The target is 2'-5' RNA ligase from Embleya, and the partner is a 63-residue minibinder.

Target sequence, possibly one domain of the protein: MGERFVVSALVLLVPDVEQVVEPWRERYDPRVAEGIPAHVTVLYPWLPPTEIAAADLEALGAIAGAQPAMELAFERIGQFHRGLWLAPDPADPVLRLIEAVTDRWPDCLPYGGAYLDDPDDVGPHLTVALGQDAEELRALAEEVTTRLPLTTRVAGLDLVVGDEDGNWSLRESFPFAPRGTPTRD

Starting binder, the first incumbent: SKLLENMERVYEFIKKNDPESAEIYKEILEEFKEALESNSPSIEEAKERFYEFVDEYFYFNGI

The structures and binding effects discussed here all come from computation; none has been measured.

Problem: Does p.Lys2Tyr/p.Phe58Thr, one swap at the start of the binder's first helix and one in its third, bring about stronger predicted binding than that of the incumbent?

Solution: No, predicted binding weakens, and the incumbent stays. Binder Phe58 lies against target Tyr44, Tyr111, Gly112 and Ala114, while Lys2 only grazes target Asp117. Neither new side chain settles into a reliable modelled position. Threonine is smaller and more polar than phenylalanine, so it probably fills this largely aromatic site poorly, but with two swaps made together the loss can't be assigned to either.

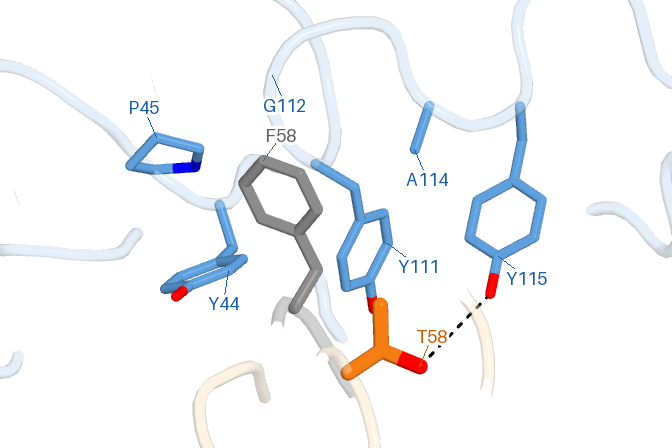
Close-up of p.Phe58Thr, old side chain gray and new one orange, with target Tyr44, Pro45, Tyr111, Gly112, Ala114 and Tyr115 in blue. The close-ups each come from a single predicted structure, whose polar contacts are dashed; the text follows the consensus of the predictions, so the two can differ.

Problem: In terms of predicted binding, is the p.Ile63Leu variant, changed at the binder's last residue, an improvement or a regression over the incumbent?

Solution: Neither; it is predicted to perform on par, so the incumbent stays. Both side chains sit among target Ala9, Ile36, Tyr44 and Trp168. Leucine gives up Val11 and His39, while its backbone gains hydrogen bonds to target Thr41 and Tyr111. Nearby, the backbone of binder Gly62 now bonds to target Arg31, but binder Phe60 loses Leu130 and Gly131. Isoleucine and leucine are equally greasy and alike in size, and the gains and losses may simply offset.

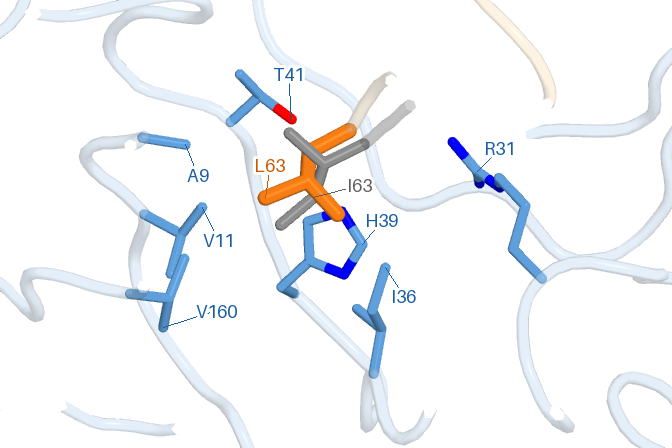
Close-up of p.Ile63Leu with target Ala9, Val11, Arg31, Ile36, His39, Thr41 and Val160.

Problem: With respect to the target, does the p.Asn6His variant, changed in the binder's first helix, bind more tightly than the incumbent, as far as the model can tell?

Solution: No; predicted binding is weaker, and the swap is dropped. The side chain of binder Asn6 makes a hydrogen bond to the backbone of target Leu116. The model can't place His6 with confidence, so that bond is no longer assured. Histidine is also polar, but its ring is bulkier, and it probably can't stand in for the compact amide of asparagine here.

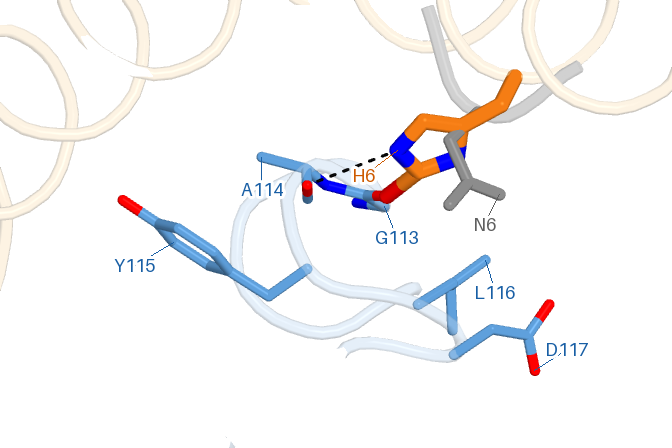
Close-up of p.Asn6His with target Gly113, Ala114, Tyr115, Leu116 and Asp117.

Problem: Does p.Phe13Tyr/p.Phe58Glu, pairing a first-helix swap with a third-helix one, make the predicted binder–target association less stable?

Solution: Yes, the association is predicted to become much less stable, and the incumbent stays. Binder Phe13 rests on target Pro45 and Gly112, and Phe58 on Tyr44, Tyr111, Gly112 and Ala114. Neither replacement has a dependable modelled position. A likely contributor is the negative charge that glutamate brings to a site where phenylalanine had offered a greasy ring. Still, this step alone can't separate its effect from that of Tyr13.

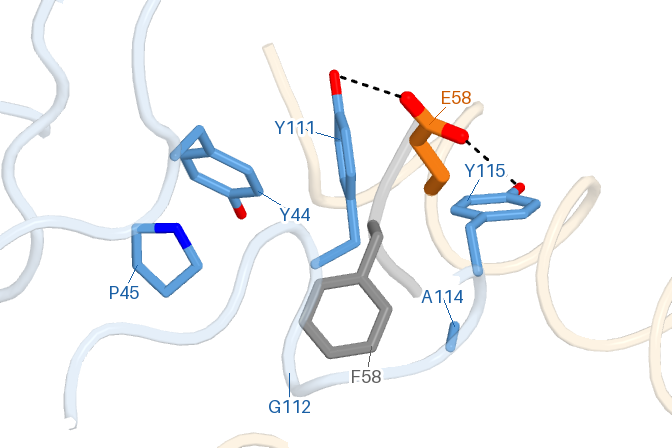
Close-up of p.Phe58Glu with target Tyr44, Pro45, Tyr111, Gly112, Ala114 and Tyr115.

Problem: Does p.Asp55Ser, a single swap in the third helix, make this binder a weaker predicted binder of the target?

Solution: Yes, weaker by prediction, so Asp55 stays in the incumbent. Its side chain hydrogen-bonds to target His81 and Tyr115 and also lies against His81, while its backbone makes a further bond to Tyr115. With serine, the model finds no trustworthy arrangement. Serine is polar too, but it is shorter and carries no charge, which probably leaves it unable to replace what the acid does for these two target residues.

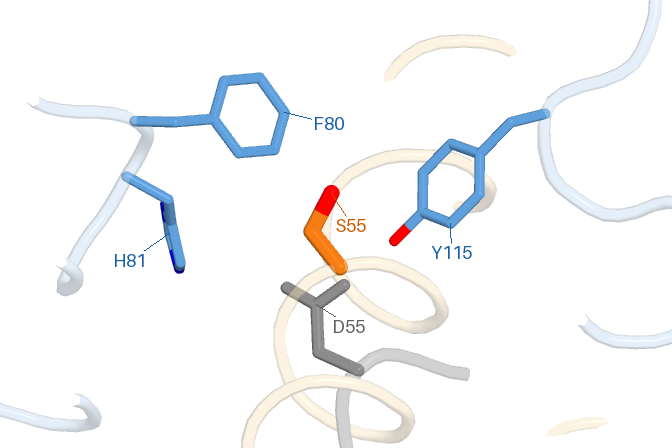
Close-up of p.Asp55Ser with target Phe80, His81 and Tyr115.

Problem: Is p.Phe58Ala, with no other swap beside it, expected to increase the affinity of the binder for the target?

Solution: No; a decrease is expected, and phenylalanine is retained. This step isolates position 58. The incumbent's ring touches target Tyr44, Tyr111, Gly112 and Ala114; alanine has no ring, and its placement is uncertain in the model. The natural inference is that alanine is too small to cover this patch. Being nonpolar isn't enough here: size appears to matter as well.

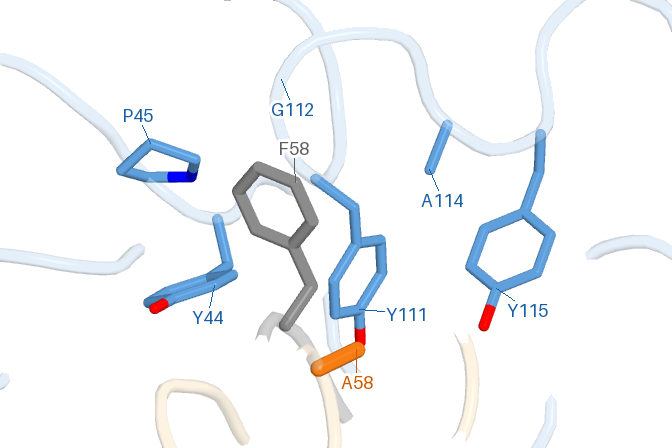
Close-up of p.Phe58Ala with target Tyr44, Pro45, Tyr111, Gly112, Ala114 and Tyr115.

Problem: Does p.Val54Met/p.Phe58Tyr, two swaps one helical turn apart in the third helix, bring about stronger predicted binding than the incumbent's?

Solution: No, binding is predicted to weaken, and neither swap is carried forward. Met54 keeps Val54's contacts with target Ala114 and Tyr115 and adds a backbone hydrogen bond to Tyr115. Tyr58 still meets Tyr44 and Tyr111, and its side chain bonds to the backbone of Tyr111, but it leaves Gly112 and Ala114. Around them, binder Tyr59 loses Tyr111 and Tyr115 while gaining Pro30, and Phe60 loses Leu130. Those losses may outweigh the new bonds, though which swap causes them is unresolved.

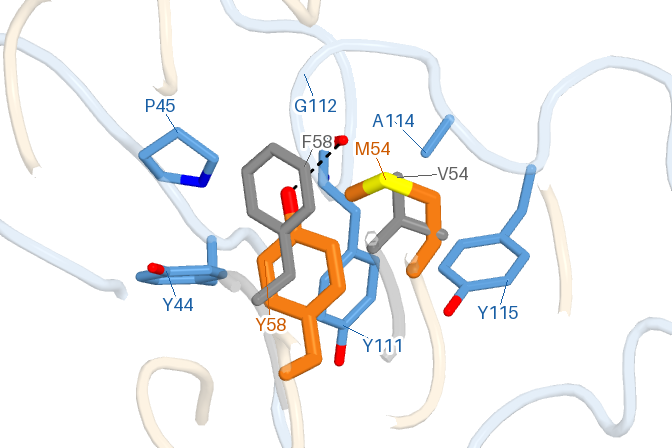
Close-up of p.Val54Met/p.Phe58Tyr with target Tyr44, Pro45, Tyr111, Gly112, Ala114 and Tyr115.

Problem: In terms of predicted binding, is the p.Asp55Gly variant, altered in the third helix, an improvement or a regression over the incumbent?

Solution: A regression, according to the prediction, so aspartate remains. Glycine has no side chain, so the hydrogen bonds that the side chain of Asp55 makes to target His81 and Tyr115 have nothing to replace them. The pose around Gly55 is also unreliable. Serine fails at this position as well, and what both replacements lack is the acid group, which is probably what counts.

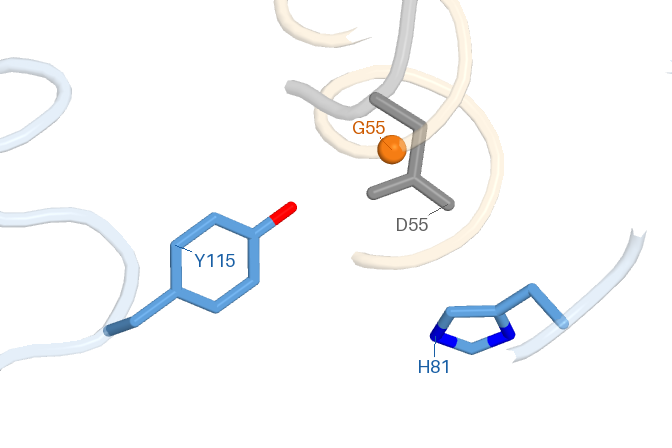
Close-up of p.Asp55Gly with target His81 and Tyr115.

Problem: With respect to the target, does the p.Val10Gln variant, changed in the middle of the first helix, bind more tightly than the incumbent by prediction?

Solution: No; predicted binding is far weaker, and Val10 stays. In the incumbent, this small, greasy side chain nestles against target Gly113 and Ala114. Glutamine has no dependable position in the model. It is longer and polar, and probably suits a surface made of such small residues badly, whether through its bulk, its polarity or both.

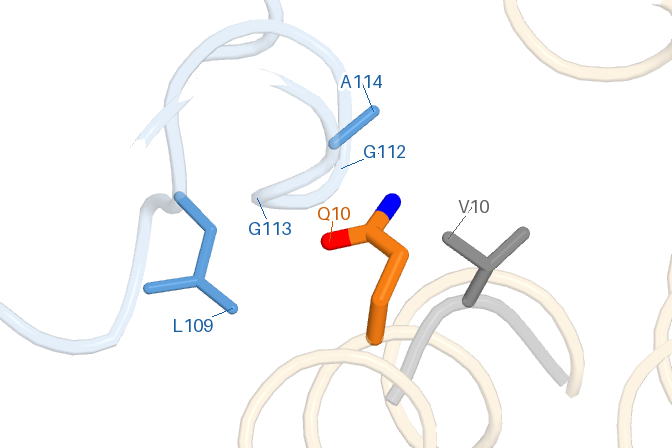
Close-up of p.Val10Gln with target Leu109, Gly112, Gly113 and Ala114.

Problem: Does p.Tyr59Phe, a swap near the end of the third helix, make the predicted binder–target association less stable?

Solution: No, its predicted stability is about the same, and the incumbent keeps Tyr59. Phenylalanine holds on to target Phe80, Tyr111 and Tyr115 but loses His81. In return, the backbone at position 59 bonds to target Arg31, and that of binder Val54 bonds to Tyr115. The two side chains differ only by a hydroxyl, which seems to matter little here.

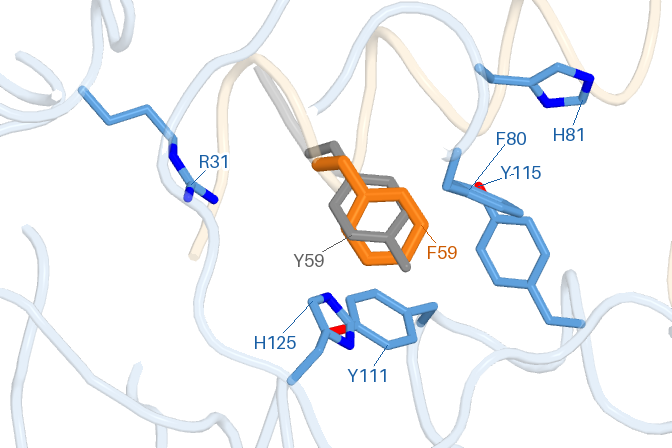
Close-up of p.Tyr59Phe with target Arg31, Phe80, His81, Tyr111, Tyr115 and His125.

Problem: Does p.Tyr57Asn, also in the third helix, make this binder a weaker predicted binder of the target?

Solution: Yes, weaker by prediction, and the swap is not kept. Yet Tyr57 has no steady contact with the target, and Asn57 has no reliable modelled position. The contacts therefore don't explain the loss. An effect within the binder itself is possible, since asparagine generally favors helices less than tyrosine does, but nothing here tests that idea.

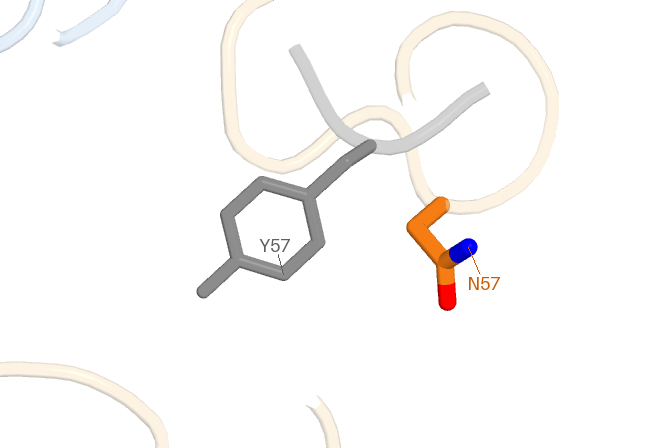
Close-up of p.Tyr57Asn, the variant laid onto the earlier design's pose, with no target residue close enough to be drawn.

Problem: Is p.Tyr59Ile, in the third helix, expected to increase the affinity of the binder for the target?

Solution: Yes, an increase is expected, and Ile59 enters the incumbent. Isoleucine gives up target Phe80 and His81, keeps Tyr111 and Tyr115, and reaches Leu130. Its backbone also bonds to Arg31, but phenylalanine shows that same bond without a predicted gain, so the bond alone is a poor explanation. The contact with Leu130, one greasy aliphatic side chain against another, is the more likely help.

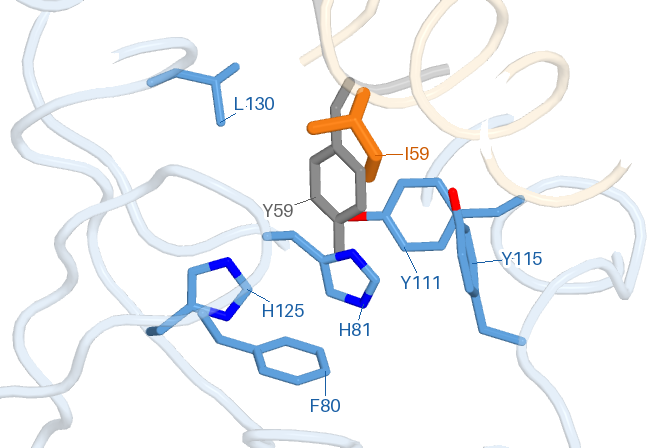
Close-up of p.Tyr59Ile with target Phe80, His81, Tyr111, Tyr115, His125 and Leu130.

Problem: Does p.Arg9Ala/p.Ile63Leu, joining a first-helix swap to one at the binder's last residue, bring about stronger predicted binding than the incumbent's?

Solution: Yes, stronger binding is predicted, and both swaps are carried forward. Arg9 lies on target Leu109; Ala9 only skims Leu109 and Gly112. Leu63 keeps Ile36, His39, Tyr44 and Trp168, trades Val11 for Ala9 of the target, and adds backbone bonds to Thr41 and Tyr111. Leu63 alone made no predicted difference in an earlier background, so Ala9 may help, perhaps by removing a charge beside greasy Leu109. The pair does not settle the point.

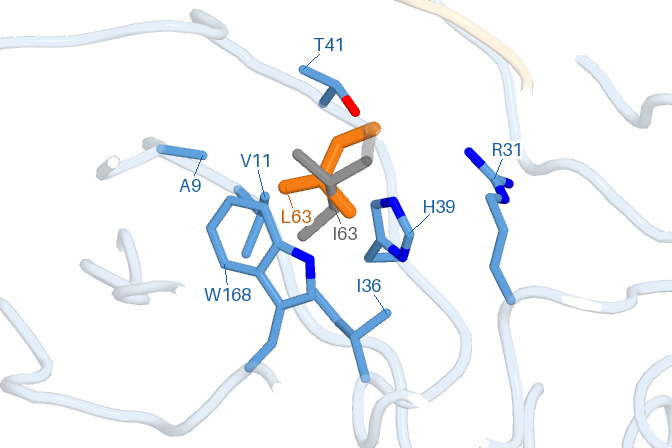
Close-up of p.Ile63Leu with target Ala9, Val11, Arg31, Ile36, His39, Thr41 and Trp168.

Problem: In terms of predicted binding, is the p.Phe13Tyr/p.Asn61Lys variant, with one swap in each of the first and third helices, an improvement or a regression over the incumbent?

Solution: An improvement, by prediction, so Tyr13 and Lys61 join the incumbent. Tyr13 retains Phe13's contacts with target Pro45 and Gly112. Asn61 has only a marginal contact with Tyr44; Lys61 keeps that and comes near Glu34. Lysine's positive charge may be mildly attracted to that acid, but the contact is slight, and the two swaps' shares can't be separated.

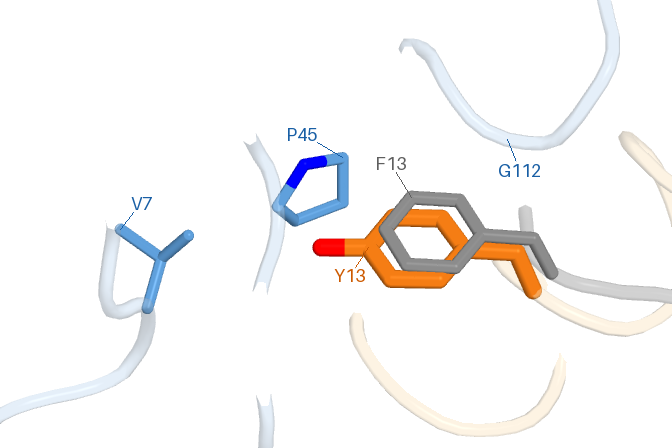
Close-up of p.Phe13Tyr with target Val7, Pro45 and Gly112.

Problem: With respect to the target, does the p.Glu12Ala/p.Lys15Glu variant, with both swaps in the first helix, bind more tightly than the incumbent, according to the model?

Solution: No, predicted binding is essentially unchanged, and the incumbent stays as it is. Neither Glu12 nor Lys15 holds a steady contact with the target, and neither do their replacements. That fits the flat result: even a reversal of charge at position 15 probably has little to act on there.

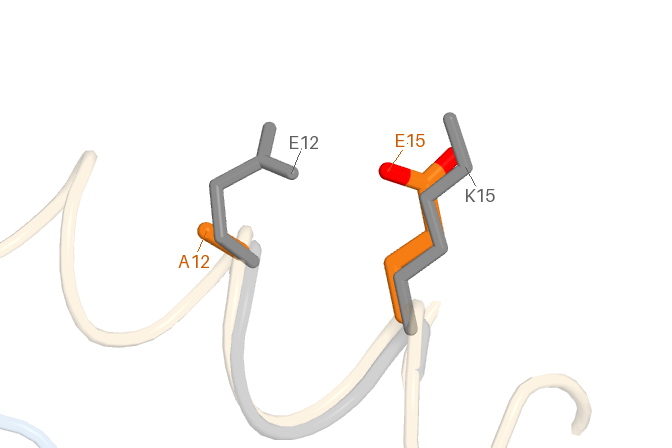
Close-up of p.Glu12Ala/p.Lys15Glu, with no target residue close enough to be drawn.

Problem: Does p.Tyr13Asn/p.Phe58Tyr, again pairing the first and third helices, make the predicted binder–target association less stable?

Solution: Yes, the association is predicted to become less stable, and both swaps are left out. Asn13 keeps target Gly112 but loses Pro45, plausibly because it is smaller and has no ring. Tyr58 stays on Tyr44 and Tyr111 and exchanges Gly112 for Ala114, while binder Phe60 loses Gly131. The blame can't be divided between the two swaps.

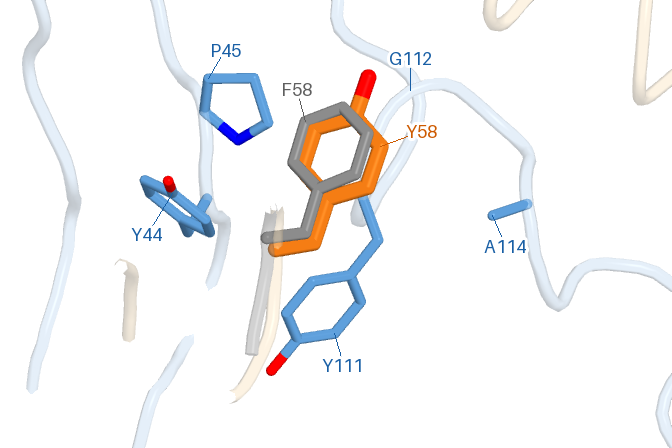
Close-up of p.Phe58Tyr with target Tyr44, Pro45, Tyr111, Gly112 and Ala114.

The overall best is therefore the incumbent carrying Ala9, Tyr13, Ile59, Lys61 and Leu63, predicted to bind far better than the starting design: SKLLENMEAVYEYIKKNDPESAEIYKEILEEFKEALESNSPSIEEAKERFYEFVDEYFIFKGL

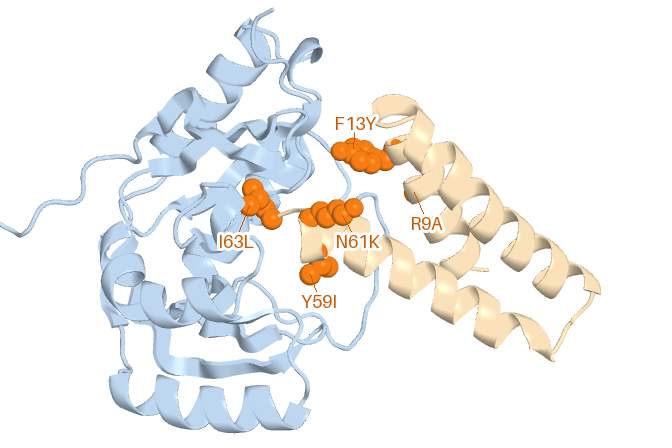
The whole final complex, target pale blue and binder pale orange, with the side chains that differ from the start as orange spheres.

What, then, does this target want from a binder? The predictions favor a greasy third helix with one well-placed acid. Position 58 favors phenylalanine: alanine alone is predicted to be worse, and threonine, glutamate and tyrosine appear only in losing pairs. Position 59 favors isoleucine over tyrosine or phenylalanine. Position 55 favors aspartate, facing target His81 and Tyr115 at the start and still bonded to Tyr115 at the end; serine and glycine both fall short.

On the first helix, position 10 calls for something small and greasy against Gly113 and Ala114, and position 6 for asparagine, bonded to the backbone of Leu116. Position 13 seems to suit an aromatic ring on Pro45 and Gly112, though it was only ever changed alongside another residue. At the binder's end, isoleucine and leucine both fill the pocket around Ile36, Tyr44 and Trp168. The benefits of Ala9 and Lys61 remain tentative, since neither was tried alone.

What the predictions advise against is polarity at position 10, the loss of the ring at 58 or of the acid at 55, and the assumption that a residue without target contacts is free to change: positions 12 and 15 tolerate it, but Tyr57 does not.